Scientist: The target is an HMA domain-containing protein from Polaribacter glomeratus.

Target sequence: MNKKKKKMKTKNNEKKSLRKTISYLFFFIILIFSNCNKDDTQPNCGCDSETKAIINESTQLIGAITYKEQTQSNSYYTNRYWITITDSSCSNCAQHMIVCNEDLITNEILSILNSQTSLNVKFSGELKEVCEKRFDISNISYQLLTLTKIELQ

Starting binder: QSSPVDWRQFKRDLYEAAKEVMALKRPSDEDWERLYEALKRVFAKYFDLNESRIRLLRERLETYKRGFRAGEAKSDELIEHMESLGFVFAQ

Backbone model:
């Protein structure tokens, strides 16, 4: 009789533990479905974000294209091409544009950049907001650029 | 007219000049002056530093210093701002 009571207690504990385990599994499944129901909207910043301004192909701008290598002290949009515009009428102004679609950069431009660290280019494209803001030092701006055209000056 | 700027080497020289001071949590006024003098030496390797350019370098460093002390500027931003000033001088 004591052996049957011990077996029933053990069996009841297994059934209660199993039902509790199944309940936790259903709870986790519900959480997974809730977390998986993301509608992909256009992000507020980055290369896939809303266009904020347009540099028209008919007017194009001139800037210096450089390759920004990553260093131990700097990882801000590194291992990317940047185009920088300065203005001779503003001795403390710079506009930095970080290229999104580097495939548009021609092999001719890339060949020159193998022997030079910068090169003047004519370009057009769409400007987008960077995701990480940098400290605002007057007259410096950072933007992402989706190129529509780029060519040697 | 000097040689074309080696922007990669210029960035490395800026890092080497700044790394000791920028590793400090709260650089002293003497540390900031040491940084300024080191940065001025780097710029002098690549650019002709007239009085107006020296003033711009000082002003940009002072603006960064204020932002750093306020917790608004990060230590890795100094190199970006100095590299940007190099582009301004190269025009």
């Amino acid at each position: 009789m004591n052996k049957k009571k011990k077996k029933m207690k053990t069996k009841n504990n297994e059934k209660k533990s199993l039902r509790k385990t199944i309940s936790y599994l259903f709870f986790f499944i519900i959480l997974i479905f809730s977390n998986c129901n993301k509608d992909d909207t256009q992000p507020n910043c980055g290369c896939d974000s809303e266009t904020k301004a347009i540099i028209n192909e008919s007017t194009q701008l001139i800037g210096a294209i450089t390759y920004k290598e990553q260093t131990q002290s700097n990882s801000y949009y590194t291992n990317r091409y940047w185009i920088t515009i300065t203005d001779s009428s503003c001795s403390n102004c710079a506009q930095h544009m970080i290229v999104c679609n580097e495939d548009l950069i021609t092999n001719e431009i890339l060949s020159i950049l193998n022997s030079q660290t910068s090169l003047n280019v004519k370009f057009s494209g769409e400007l987008k907001e960077v995701c990480e803001k940098r400290f605002d030092i007057s007259n410096i701006s950072y933007q992402l650029l989706t190129l529509t055209k780029i060519e040697l000056q | 007219q000097s040689s074309p700027v080696d922007w990669r080497q210029f960035k490395r020289d800026l890092y080497e000049a700044a790394k000791e001071v920028m590793a400090l949590k709260r650089p002293s006024d003497e540390d900031w002056e040491r940084l300024y003098e080191a940065l001025k030496r780097v710029f002098a390797k690549y650019f002709d530093l007239n009085e107006s350019r020296i003033r711009l370098l000082r002003e940009r460093l002072e603006t960064y210093k204020r932002g750093f002390r306020a917790g608004e500027a990060k230590s890795d931003e100094l190199i970006e701002h100095m590299e940007s000033l190099g582009f301004v001088f190269a025009q």

Colleague: All structures and binding effects here are computed rather than measured, and may be mistaken.

Scientist: Is the mutant with binder Glu59 to Gln and Asp76 to His worse at binding than our template, the starting design?

Colleague: Yes, it is predicted to be far worse, with no reliable pose. Glu59 has no steady contact, while Asp76, on helix 4, forms a salt bridge with the target's Arg134. Both replacements remove negative charge, but their effects can't be separated.

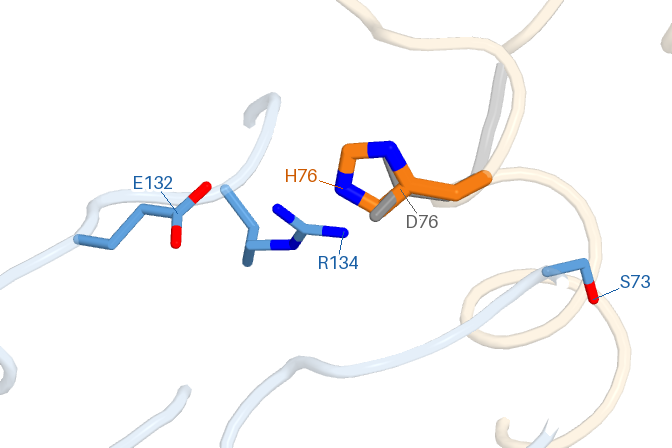
Asp76 to His overlaid on the template's pose, with the old side chain gray, the new orange, and target Ser73, Glu132 and Arg134 blue. Dashes in these pictures mark polar contacts in a single prediction; only those that persist from model to model count as bonds in the text.

Scientist: Do Gly67 to Leu and Ala73 to Arg compromise binding?

Colleague: Yes, severely, in the prediction, and placement becomes uncertain. Gly67 grazes the target's Phe135, and the loop residue Ala73 rests against it. Larger side chains may crowd that ring.

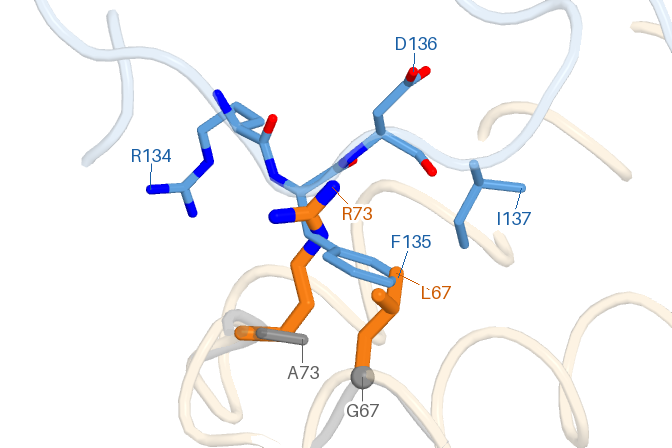
Gly67 to Leu and Ala73 to Arg overlaid near target Arg134 and Phe135.

Scientist: I'm curious whether Arg8 to Asp, Tyr64 to Phe and Glu83 to Lys leave the target bound more firmly.

Colleague: No, much less firmly, by prediction, with no dependable docking. Arg8 pairs with the target's Glu69 and Glu83 with its Lys68, so both reversals could turn attraction into repulsion. Tyr64, which loses its hydroxyl, makes only marginal contact.

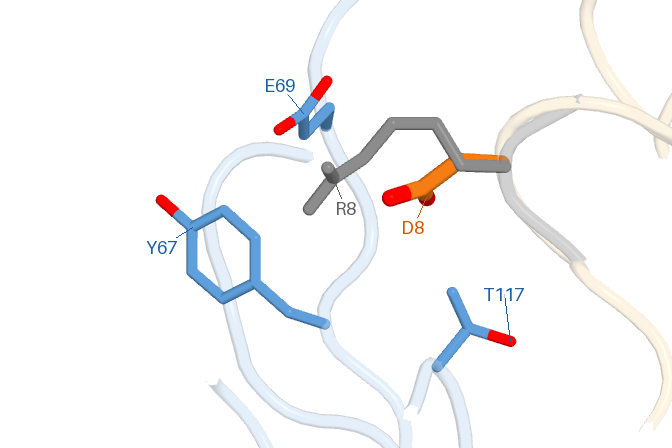
Arg8 to Asp overlaid near target Tyr67, Glu69 and Thr117.

Scientist: What would you expect from Arg8 to Gln, Glu77 to Thr and Glu80 to Asp?

Colleague: Probably much weaker binding; the modelled pose is unreliable. Gln8 lacks the charge to pair with the target's Glu69. Glu77 and Glu80 both form salt bridges to the target's Arg134; Thr drops the charge, while Asp keeps it on a shorter arm.

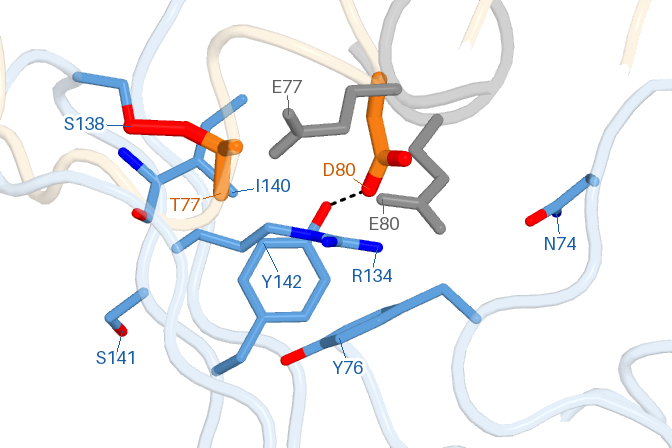
Glu77 to Thr and Glu80 to Asp near target Asn74, Tyr76 and Arg134.

Scientist: Do Asp6 to Asn and Tyr64 to Ser make a better binder?

Colleague: No, a far worse one is predicted, without a trustworthy pose. Asp6 only brushes the target's Thr117, and Tyr64 its Phe135 and Ile137. Such faint contacts don't explain the drop.

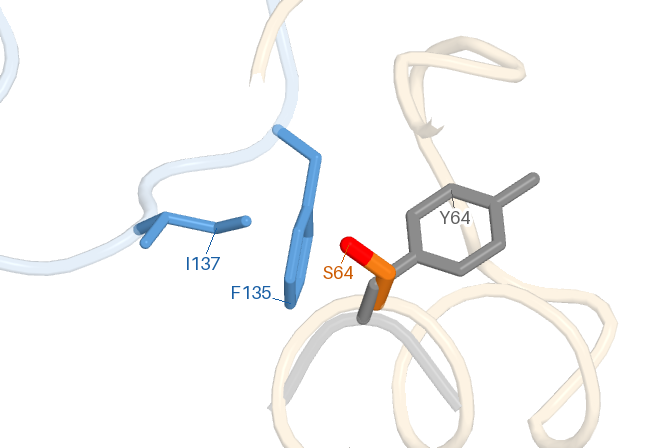
Tyr64 to Ser overlaid near target Phe135 and Ile137.

Scientist: Would Arg8 to Ser with Leu56 to Asn give a better or worse binder?

Colleague: A much worse one, computationally, and its position is unresolved. Ser8 cannot form the salt bridge to the target's Glu69, and polar Asn replaces a leucine lying against the target's Ser91 and Asn92. Either could matter.

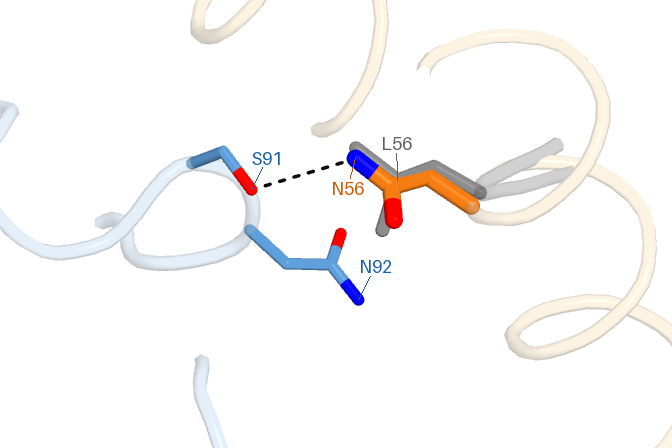
Leu56 to Asn near target Ser91 and Asn92.

Scientist: Is the Lys74 to Glu, Glu77 to Leu mutant worse than the template?

Colleague: Yes, far worse in the model, with no clear pose. Reversing Lys74 could ease repulsion from the target's Arg134, but sacrifices a salt bridge with its Glu132. Leu77 can reproduce neither Glu77's bridge to Arg134 nor its hydrogen bond to the target's Phe135 backbone.

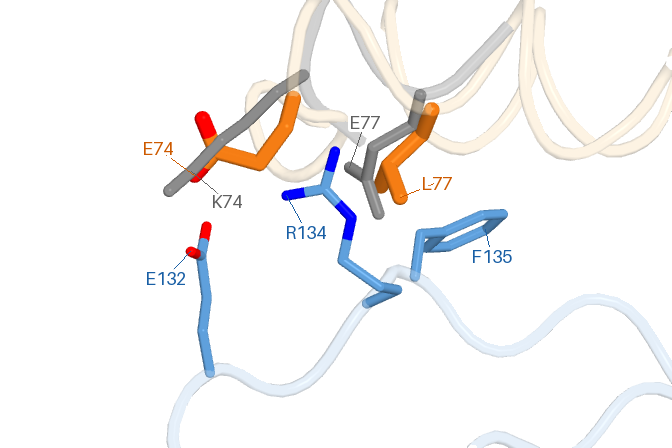
Lys74 to Glu and Glu77 to Leu overlaid near target Glu132, Arg134 and Phe135.

Scientist: Do Arg60 to Trp, Asp76 to His and Val88 to Ile compromise binding?

Colleague: No, they're a predicted improvement, and become the template. On helix 3, Trp60 gives up arginine's hydrogen bonds to the target's Asn92 but lies against that residue, Ile137, Ser138 and Ile140. His76 trades the salt bridge with target Arg134 for a hydrogen bond and touches target Asn74, so histidine is tolerable here. Ile88 extends valine's contact with target Ser91 and Asn92 to Cys93 and Ala94. Binder Leu56 loses its contacts, while His81 gains a hydrogen bond to the target's Phe135 backbone. Broader nonpolar packing may help, though no replacement is tested alone.

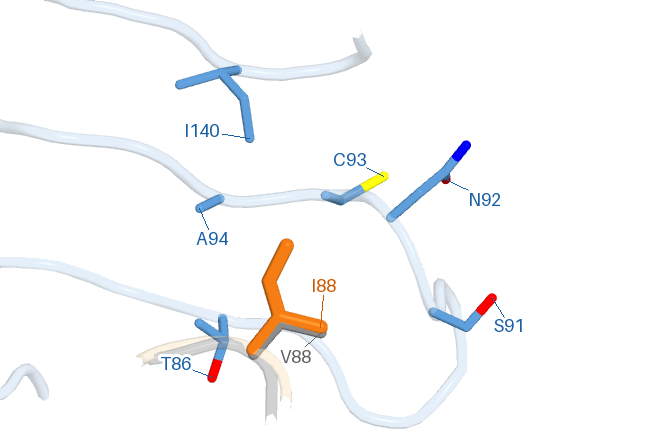
Val88 to Ile near target Ser91, Asn92, Cys93 and Ala94.

Scientist: Do Ala73 to Asp and Phe87 to Leu hold the target more firmly than this new template?

Colleague: No, far less firmly, the prediction says, leaving the docking uncertain. Asp73 would put charge beside the target's Phe135 ring. Phe87 covers the target's strand residues Thr66 and Thr84, which leucine may do less well.

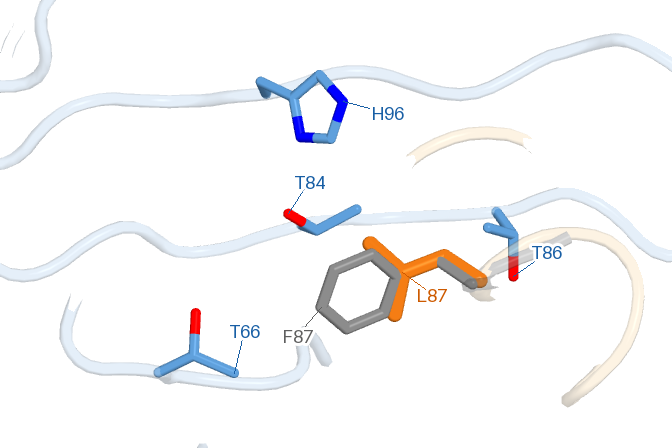
Phe87 to Leu overlaid near target Thr66 and Thr84.

Scientist: What should Phe87 to His and Ile88 to Val do to binding?

Colleague: Probably weaken it greatly; no convincing pose emerges. Histidine offers the target's two threonines a smaller, more polar ring, and valine may no longer reach its Cys93 and Ala94.

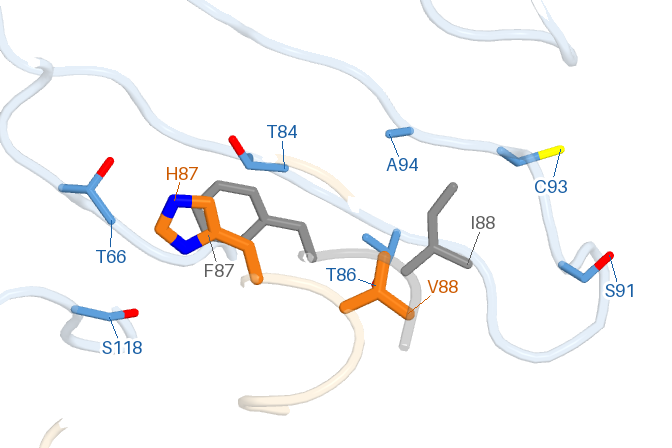
Phe87 to His and Ile88 to Val near target Thr66, Thr84, Cys93 and Ala94.

Scientist: Do Ala73 to Phe, Ser84 to Ala and Ile88 to Val improve the binder?

Colleague: No, it is predicted to be much worse and can't be placed reliably. Ala84 lacks the hydroxyl that bonds to the target's His96, Phe73 may crowd its Phe135, and position 88 again loses reach.

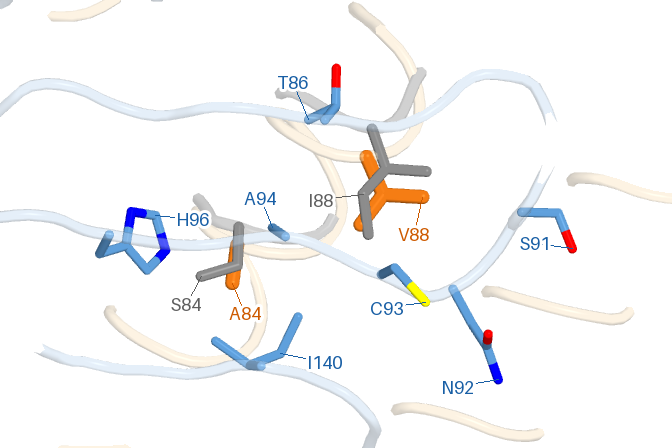
Ser84 to Ala and Ile88 to Val overlaid near target Cys93, Ala94 and His96.

Scientist: Better or worse with Asp6 to Val, Tyr64 to Val and Glu72 to Arg?

Colleague: Far worse, as modelled, with a doubtful pose. Glu72 leans on the target's Phe135, and the other two hardly touch the target. The contacts offer no clear cause, though every Tyr64 replacement so far accompanies a large drop.

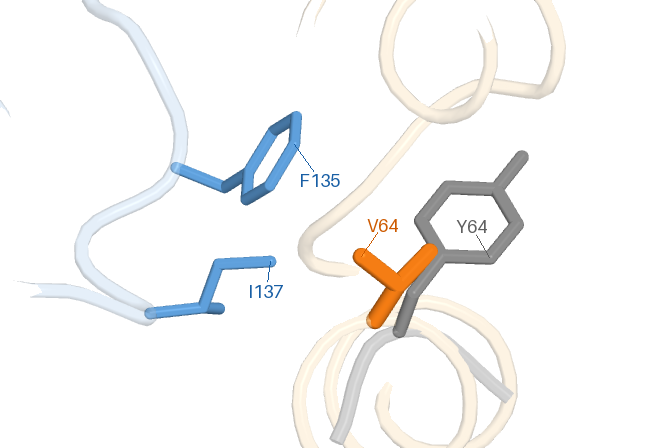
Tyr64 to Val near target Phe135 and Ile137.

Scientist: Is the Ala73 to Leu, Glu77 to Leu mutant worse?

Colleague: Yes, predicted binding falls sharply, and the pose is unsettled. Leu73 adds bulk beside the target's Phe135, and Leu77 again removes the carboxylate that engages the Phe135 backbone and target Arg134.

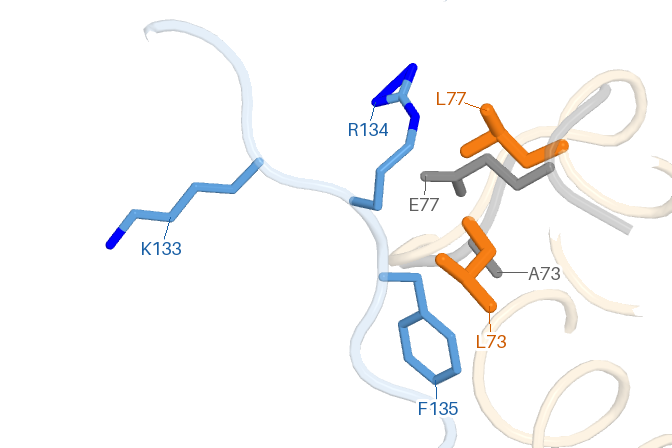
Ala73 to Leu and Glu77 to Leu overlaid near target Arg134 and Phe135.

Scientist: Do His81 to Ile and Glu83 to Asp compromise binding?

Colleague: No, the prediction improves, making this the template. Ile81 loses the hydrogen bond to the target's Phe135 backbone but stays against its Ile137, a plausible hydrophobic match. The shorter Asp83 keeps the salt bridge to target Lys68. Elsewhere, binder Arg12 gains a bridge to target Glu69, while His76 and Glu77 let go of target Arg134.

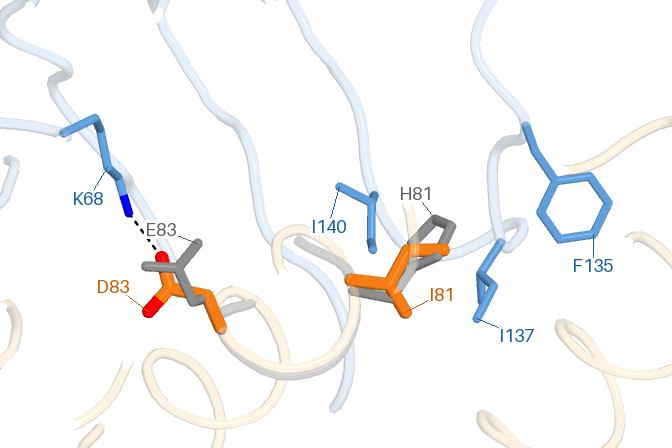
His81 to Ile and Glu83 to Asp near target Lys68, Phe135 and Ile137.

Scientist: I wonder whether Ser3 to Pro, Lys11 to Arg and Ile81 to His bind the target more firmly.

Colleague: No, about as firmly, by prediction, so the template stays. Position 3 has no steady contact either way. Arg11 swaps packing against the target's Thr71 for a hydrogen bond to its Tyr67 backbone. His81 regains its backbone bond, and binder Glu80 engages target Tyr76 and Arg134. Extra polar contacts bring no net gain here.

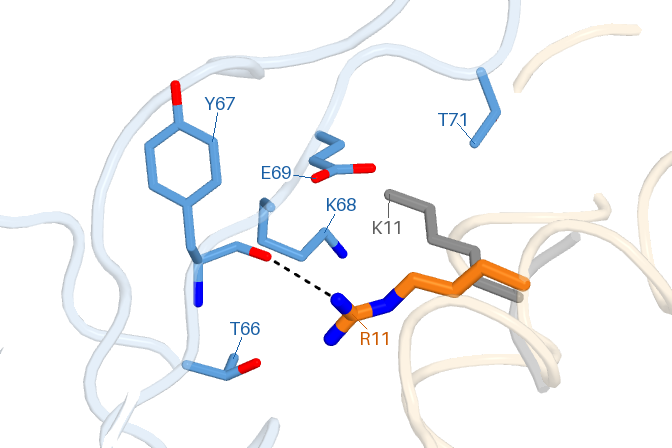
Lys11 to Arg near target Tyr67 and Thr71.

Scientist: What would you expect of Glu80 to Asp with Ile81 to Leu?

Colleague: Probably stronger binding, so both are kept. The template's Glu80 only skims the target's Trp82 and Tyr142, whereas Asp80 forms a salt bridge with its Arg134. Leu81 keeps the contact with target Ile137, and Ile88 picks up target Ser91. The pair may fit better together, since the previous mutant gains an Arg134 bridge without improving.

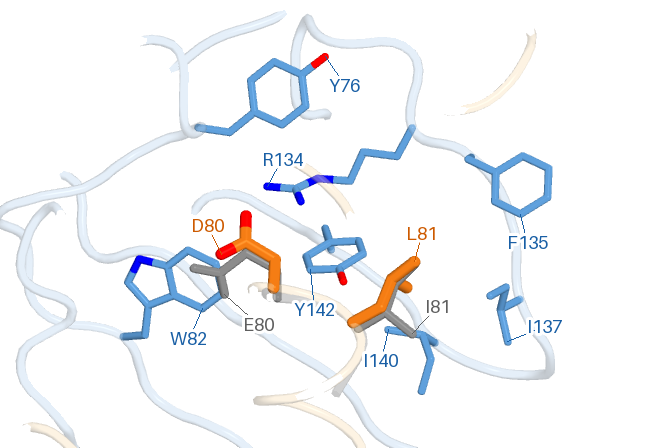
Glu80 to Asp and Ile81 to Leu near target Arg134 and Ile137.

Scientist: Which design is best overall?

Colleague: That last mutant, predicted to be far better than the start, with a confidently modelled interface. It carries Trp60, His76, Asp80, Leu81, Asp83 and Ile88.

Final sequence: QSSPVDWRQFKRDLYEAAKEVMALKRPSDEDWERLYEALKRVFAKYFDLNESRIRLLREWLETYKRGFRAGEAKSHELIDLMDSLGFIFAQ

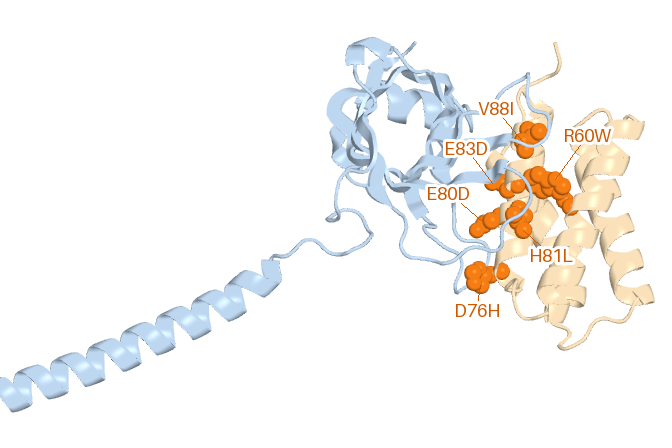
The final complex, with the target pale blue, the binder pale orange and changed side chains as orange spheres.

Scientist: What does this target want from a binder?

Colleague: The predictions favor nonpolar packing flanked by matched charges, largely along helix 4. Binder Trp60 and Leu81 cover the target's Ile137, Phe87 covers its Thr66 and Thr84, and Ile88 spans its Ser91 to Ala94. Acidic side chains at binder positions 80 and 83 meet target Arg134 and Lys68, while Arg8 and Arg12 meet target Glu69. Binder Glu77, Ser84 and Gln91 supply hydrogen bonds, as does the backbone of Val5 and Trp7.

They disfavor reversing those charges, enlarging Ala73, shrinking Phe87 or Ile88, and replacing Arg8, Tyr64 or Glu77. Because every mutant combines replacements, these preferences remain inferences.